Designing a minibinder against a Roseinatronobacter monicus calcium-binding protein

A phenylalanine on an exposed strand marks this site on the hemolysin-type calcium-binding protein of Roseinatronobacter monicus. The starting design, a 75-residue minibinder, pairs one of its own strands with that strand and lays two helices beside it. Every structure and binding effect described here is predicted, and none has been measured.

Target sequence: MGGAGDDTLVGAALDDSGQDRSGANFLNGGAGDDLLIAGQGDTLSGGEGADQFALGDWLAGGAPALIVDYSPEVDQIVLHYDPDRLTQPEVSVTFDATQPDTADIRVNGQIIAHVANASGLTADAIAVVAGYPEAIAAE

Starting binder: RSHRTIIRLGGVTFIFGDDAMRRNPERFLRRLRRMASALRREIDSGRLDPATRELYENALAALEEFIRRFVAANQ

Each mutant is made from, and compared with, the current lead, which at first is the starting design. Replacements are always in the binder.

1. What follows from R31→K + M35→W, both in the first helix? The mutant is expected to be a much weaker binder and is dropped. In the current lead, R31 lies against the target's N28, S45 and G47, while M35 fits among its F26, T43, L44, S45 and V68. The mutant cannot be placed reliably, so its contacts are unknown. A rigid tryptophan may be too bulky for a space that suits flexible methionine, but the lysine could also be responsible.

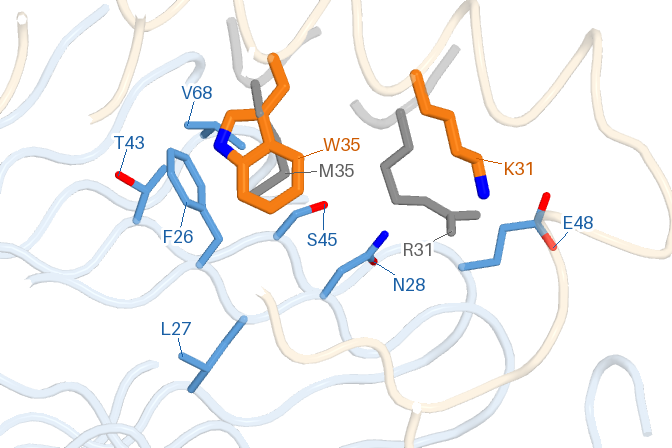
R31→K + M35→W near target F26, N28, T43, S45 and V68, with old side chains gray, new ones orange and target residues blue. Throughout, dashed lines are the polar contacts of just the one model drawn; the description keeps to bonds found in a majority of the models.

2. How does E42→M, farther along the first helix, fare? A stronger binder is expected, and this mutant becomes the current lead. The glutamate touches target L66, and methionine keeps that contact while also reaching target H114. An uncharged, greasy chain probably suits the leucine better than a carboxylate does. Nearby, binder R47 trades its packing against target Q99 for a hydrogen bond, and binder R41 loses its hydrogen bonding to that glutamine.

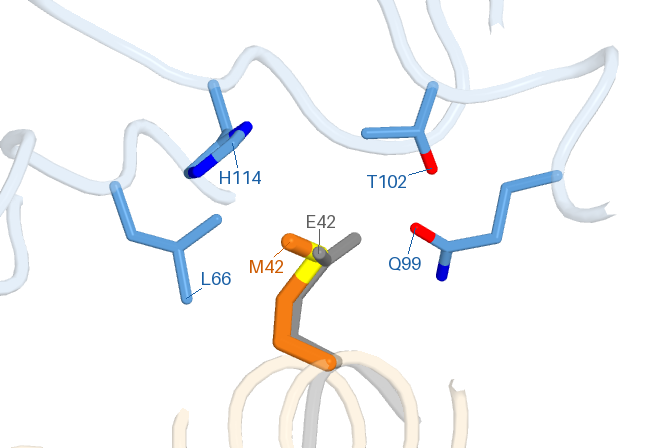
E42→M with target L66, Q99, T102 and H114.

3. What does S2→N do in the binder's opening loop? Predicted binding stays about the same, so the current lead is kept. Serine hydrogen-bonds to target D7, whereas asparagine only grazes the target's D6, D7 and T8. A bond on a mobile chain end is probably worth little, since water can take its place.

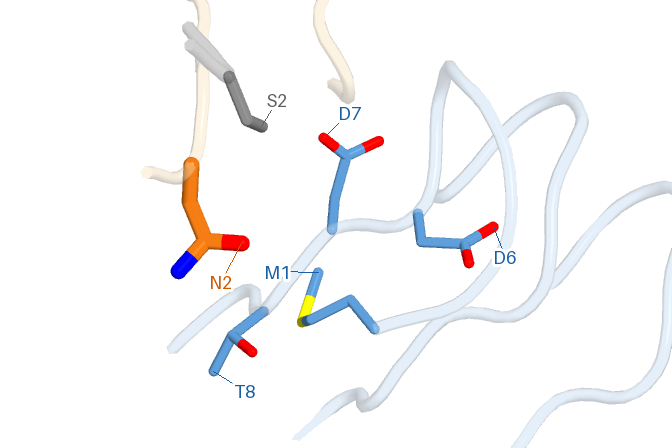
S2→N with target D6, D7 and T8.

4. What about D18→E, in the loop after the binder's pairing strand? This mutant is expected to be neither a stronger nor a weaker binder and is not kept. The aspartate only brushes target D7, and the longer glutamate finds no lasting partner. The charge is unchanged, and there seems to be little contact to lose.

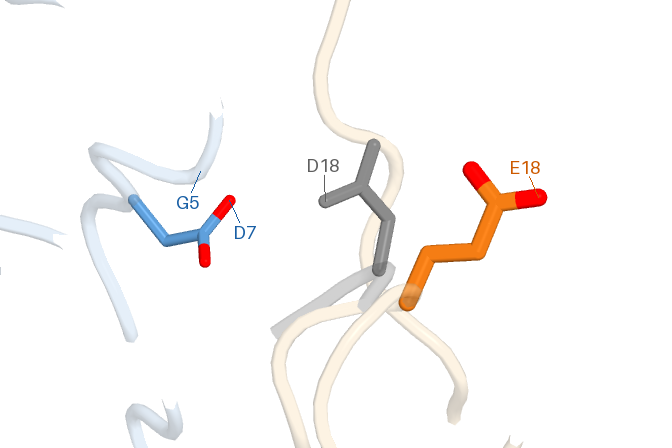
D18→E with target G5 and D7.

5. What is the effect of R47→L, in the loop between the helices? The result is expected to be a much weaker binder, and arginine stays. R47 rests against target D96, hydrogen-bonds to target Q99 and forms a salt bridge with target D104. Leucine keeps only the D96 contact, and a regained backbone bond from binder R41 to Q99 does not compensate. The likely cost is exchanging a positive hydrogen-bond donor for a hydrocarbon in an acidic patch.

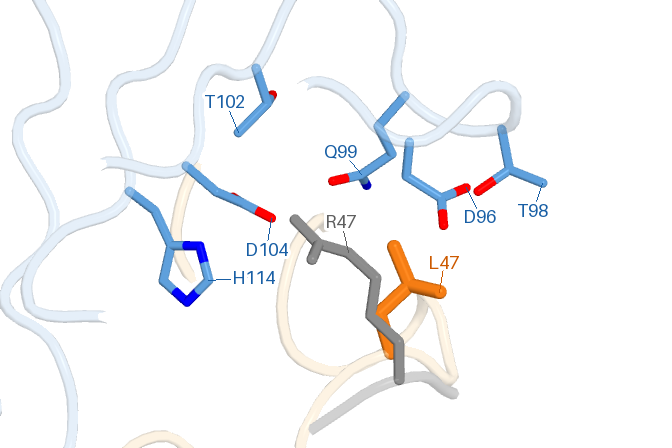
R47→L with target D96, Q99 and D104.

6. How does A20→G + L63→N, in a loop and the second helix, compare? The pair is expected to bind about as well as the current lead, which stays. A20 skims target G30, and glycine loses even that touch. Asparagine still meets target F26, as L63 does. Binder D18 gains a hydrogen bond to the backbone of target A31, while contacts with the target's L27, E48 and G47 fade. These shifts may offset each other, or may simply be peripheral.

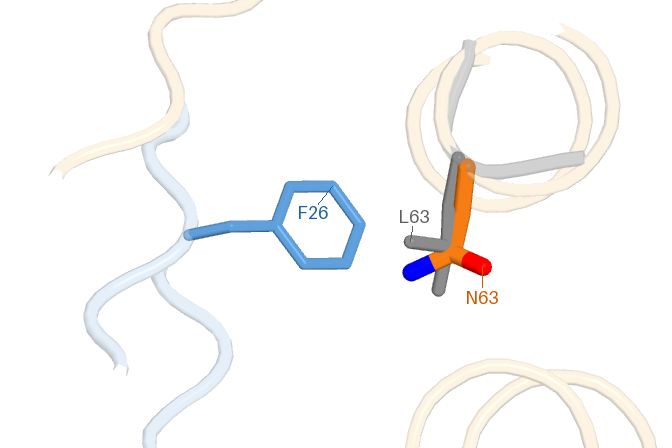
L63→N with target F26.

7. What happens with R47→T? A weaker binder is expected, and the mutant is set aside. Threonine is polar but short and neutral. It hardly reaches the target's D96, T98 and Q99, and arginine's salt bridge to target D104 and hydrogen bond to Q99 both disappear. Polarity without reach or charge appears insufficient here. The contacts do not explain why threonine costs less than leucine.

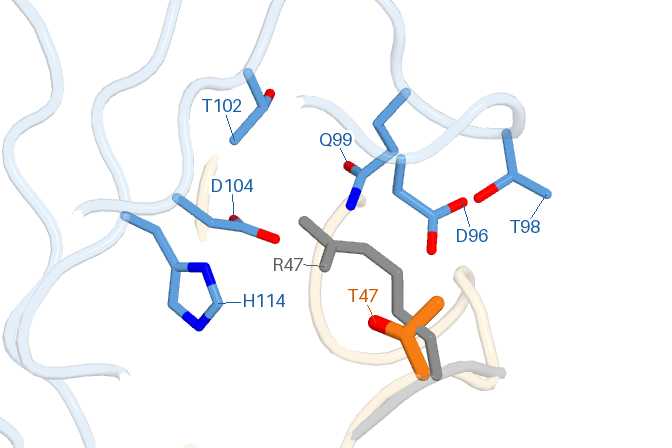
R47→T with target D96, T98, Q99 and D104.

8. What comes of F14→Y + S45→D, in the pairing strand and the first helix? This mutant is expected to be a much weaker binder and goes no further. Tyrosine meets target F26 just as phenylalanine does. The aspartate keeps serine's contact with target Q99 and adds a hydrogen bond to target T98, but it puts a negative charge near target D96. Binder R47 also loses its bond to Q99, and binder M35 slips off target L44. Charge repulsion is a plausible cause, although the tyrosine cannot be cleared.

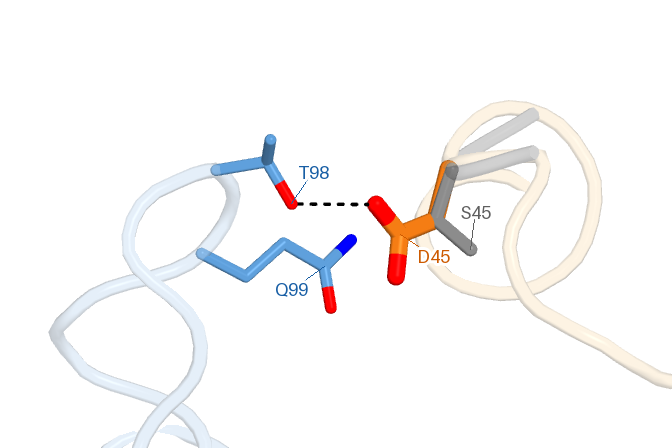
S45→D with target T98 and Q99.

9. How does V12→M + Y56→W, in the pairing strand and the second helix, perform? It is expected to be a comparable binder, and neither replacement is adopted. Methionine keeps valine's contact with target F26 and adds target A24. Y56 hydrogen-bonds to the backbone of target P64 and leans on target H114. Tryptophan bonds instead to the backbone of target G41 and lies against the target's P64, L66 and H114. Another large ring with a hydrogen-bond donor seems able to fill this role, though the paired replacements could mask each other.

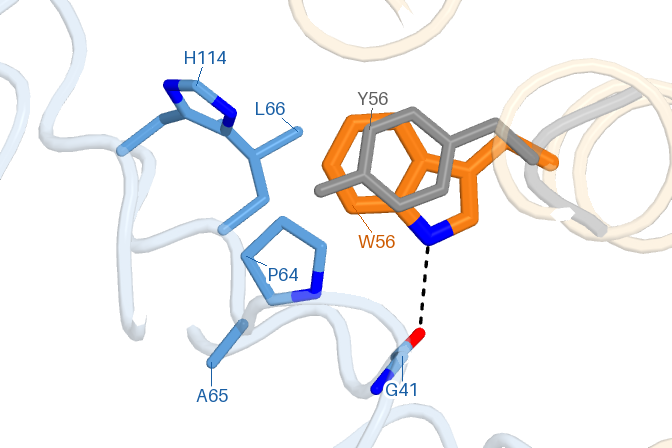
Y56→W with target G41, P64, L66 and H114.

10. What does R47→K + T52→S bring, in the connecting loop and the second helix? The prediction is a weaker binder, so the current lead stands. Lysine forms salt bridges with the target's D96 and D104 but lacks arginine's hydrogen bond to target Q99. Serine touches target A63, as threonine does, while binder Y56 shifts from target H114 to L66. Charge alone may not substitute for arginine's broad, flat bonding group, but the serine could share the blame.

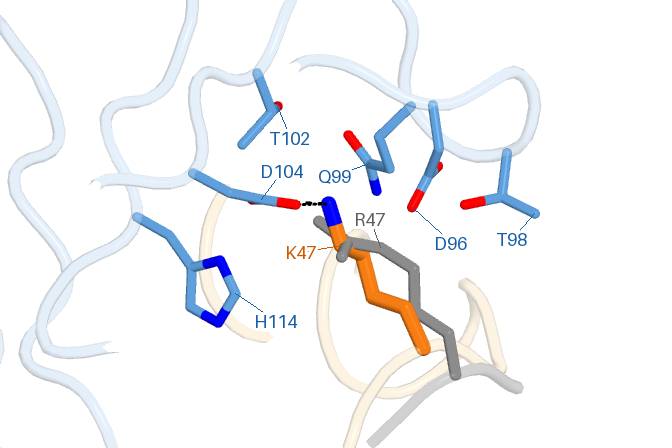
R47→K with target D96, Q99 and D104.

11. What results from F28→Q + L48→Y, in the first helix and the connecting loop? The mutant is expected to be a weaker binder and is discarded. Binder F28 lies against target N28, and glutamine hydrogen-bonds to it instead. L48 scarcely meets target H114, whereas tyrosine presses against it and bonds to it. However, binder Y56 loses H114, and binder R47 ends up near the like charge of target R106. The new bonds may come at the price of disturbing better-placed neighbours.

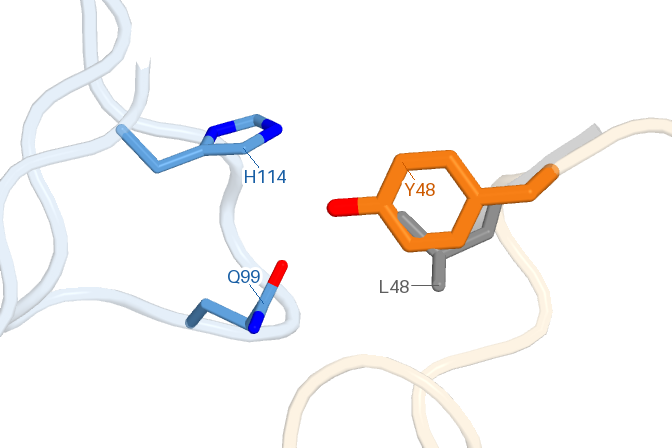
L48→Y with target Q99 and H114.

12. How does V12→T + L55→V, in the pairing strand and the second helix, turn out? It is expected to be a stronger binder and becomes the current lead, which now carries both replacements along with M42. Threonine, branched like valine and well suited to strands, keeps the contact with target F26. L55 touches the target's A24 and G41, while the smaller valine meets target A63. Binder T13 gains packing and a backbone hydrogen bond with target N25, and binder S2 settles against target D7, though binder M35 leaves target V68. A snugger strand pairing may explain the gain, but neither replacement can be credited alone.

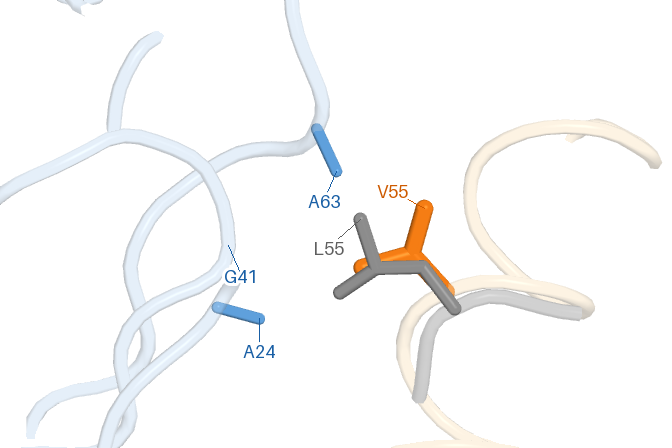
L55→V with target A24, G41 and A63.

13. What about S2→N + R41→N, in the opening loop and the first helix? No real change in binding is expected, and the current lead is retained. N2 gives up serine's contact with target D7. N41 loses arginine's salt bridge to target D101 and only grazes target Q99, while binder R31 leaves target N28. The D101 bridge seems dispensable, perhaps because it is exposed to water.

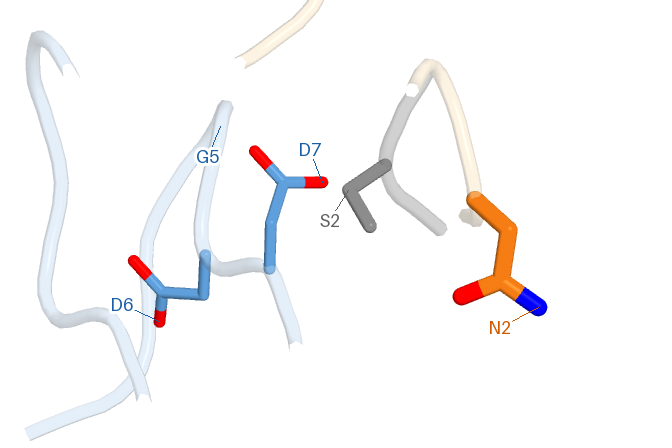
S2→N with target G5, D6 and D7.

14. What does I15→R do in the pairing strand? It is expected to give a weaker binder, so isoleucine stays. Both side chains touch target L27, and both residues keep the backbone hydrogen bonds to the target's F26 and N28. Arginine adds a bond to the backbone of target V10 but loses isoleucine's contact with target L9, and binder T13 no longer rests against target N25. The pair of leucines probably favors a compact hydrophobic partner over a long, charged one.

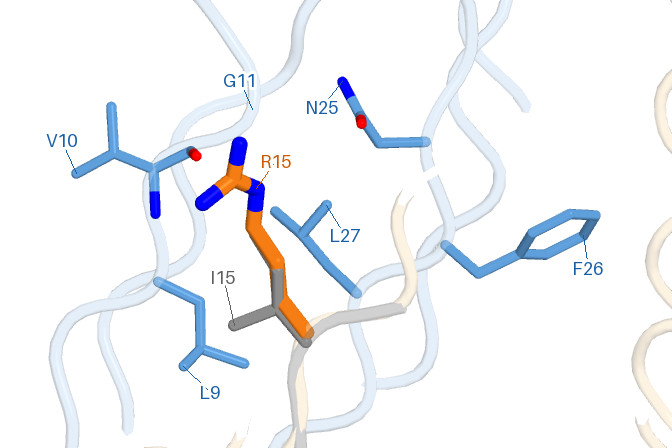
I15→R with target L9, V10, F26 and L27.

15. How does R27→S, in the first helix, compare? An equivalent binder is expected, and the replacement is not carried forward. R27 forms a salt bridge with target E48 in the starting design but only brushes it in the current lead. Serine makes no lasting contact with the target, so there is apparently little left to give up.

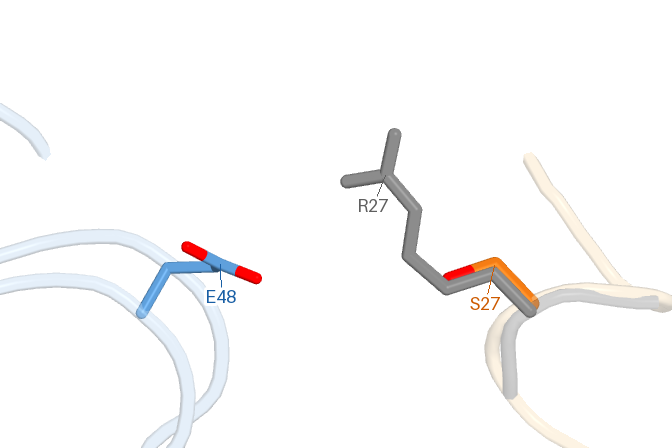
R27→S with target E48.

16. What follows from D18→E + L39→V, in the loop after the strand and the first helix? This mutant is expected to be a weaker binder and is not adopted. In the current lead, D18 touches target G30 and hydrogen-bonds to the backbone of target A31, whereas glutamate merely skims target D7. L39 spans the target's F26 and L66, but the shorter valine meets only target T43. That lost hydrophobic packing is a likely cause. D18→E alone is neutral in mutant 4, but the aspartate has more contacts to lose here, so it may contribute too.

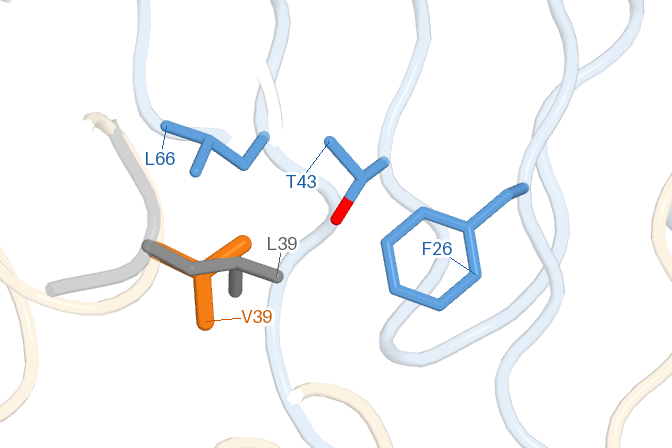
L39→V with target F26, T43 and L66.

17. What is the effect of Y56→A, in the second helix? A much weaker binder is expected, and tyrosine stays. Alanine loses both the hydrogen bond to the backbone of target P64 and the contact with target H114, and it hardly reaches target L66. Binder M42 and R47 pick up new neighbours, but farther away binder R4 loses its bond to target T8 and binder T13 leaves target N25. The large ring probably helps seat the whole binder, which fits the tolerance of tryptophan in mutant 9.

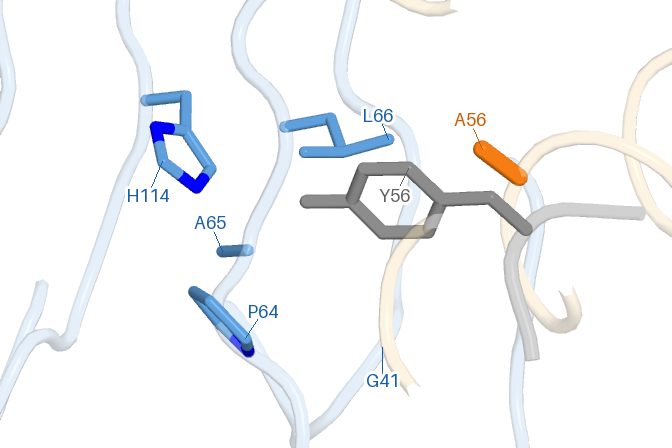
Y56→A with target P64, L66 and H114.

The best design overall is mutant 12, which differs from the start by V12→T + E42→M + L55→V. It is expected to be a much stronger binder than the starting design, and its interface is predicted with confidence.

Final binder: RSHRTIIRLGGTTFIFGDDAMRRNPERFLRRLRRMASALRRMIDSGRLDPATREVYENALAALEEFIRRFVAANQ

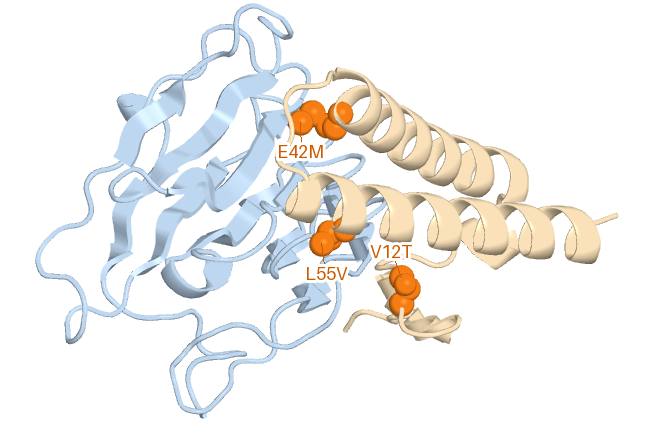
The final complex, with the target pale blue, the binder pale orange and the side chains that differ from the start shown as orange spheres.

The predictions favor a binder that pairs a strand with target N25 to N28, through the backbone of binder T13, I15 and G17, and surrounds target F26 with mostly nonpolar side chains. Binder position 15 suits a branched hydrophobic residue facing target L9 and L27. In the first helix, uncharged methionine at 42 is favored over glutamate beside target L66 and H114. Methionine at 35 and leucine at 39 are worth keeping, though they are varied only alongside other replacements. Threonine at 12 and valine at 55 are favored as a pair.

The clearest predicted needs are arginine at binder position 47, facing target D96, Q99 and D104, and a large aromatic hydrogen-bond donor at 56, beside target P64 and H114. Binder positions 2, 20, 27, 41 and 63 appear tolerant of the replacements tried. The predictions argue against a neutral residue at 47, a tiny one at 56 and arginine at 15, and less certainly against extra bulk at 35, a shorter chain at 39 or a negative charge at 45 near target D96.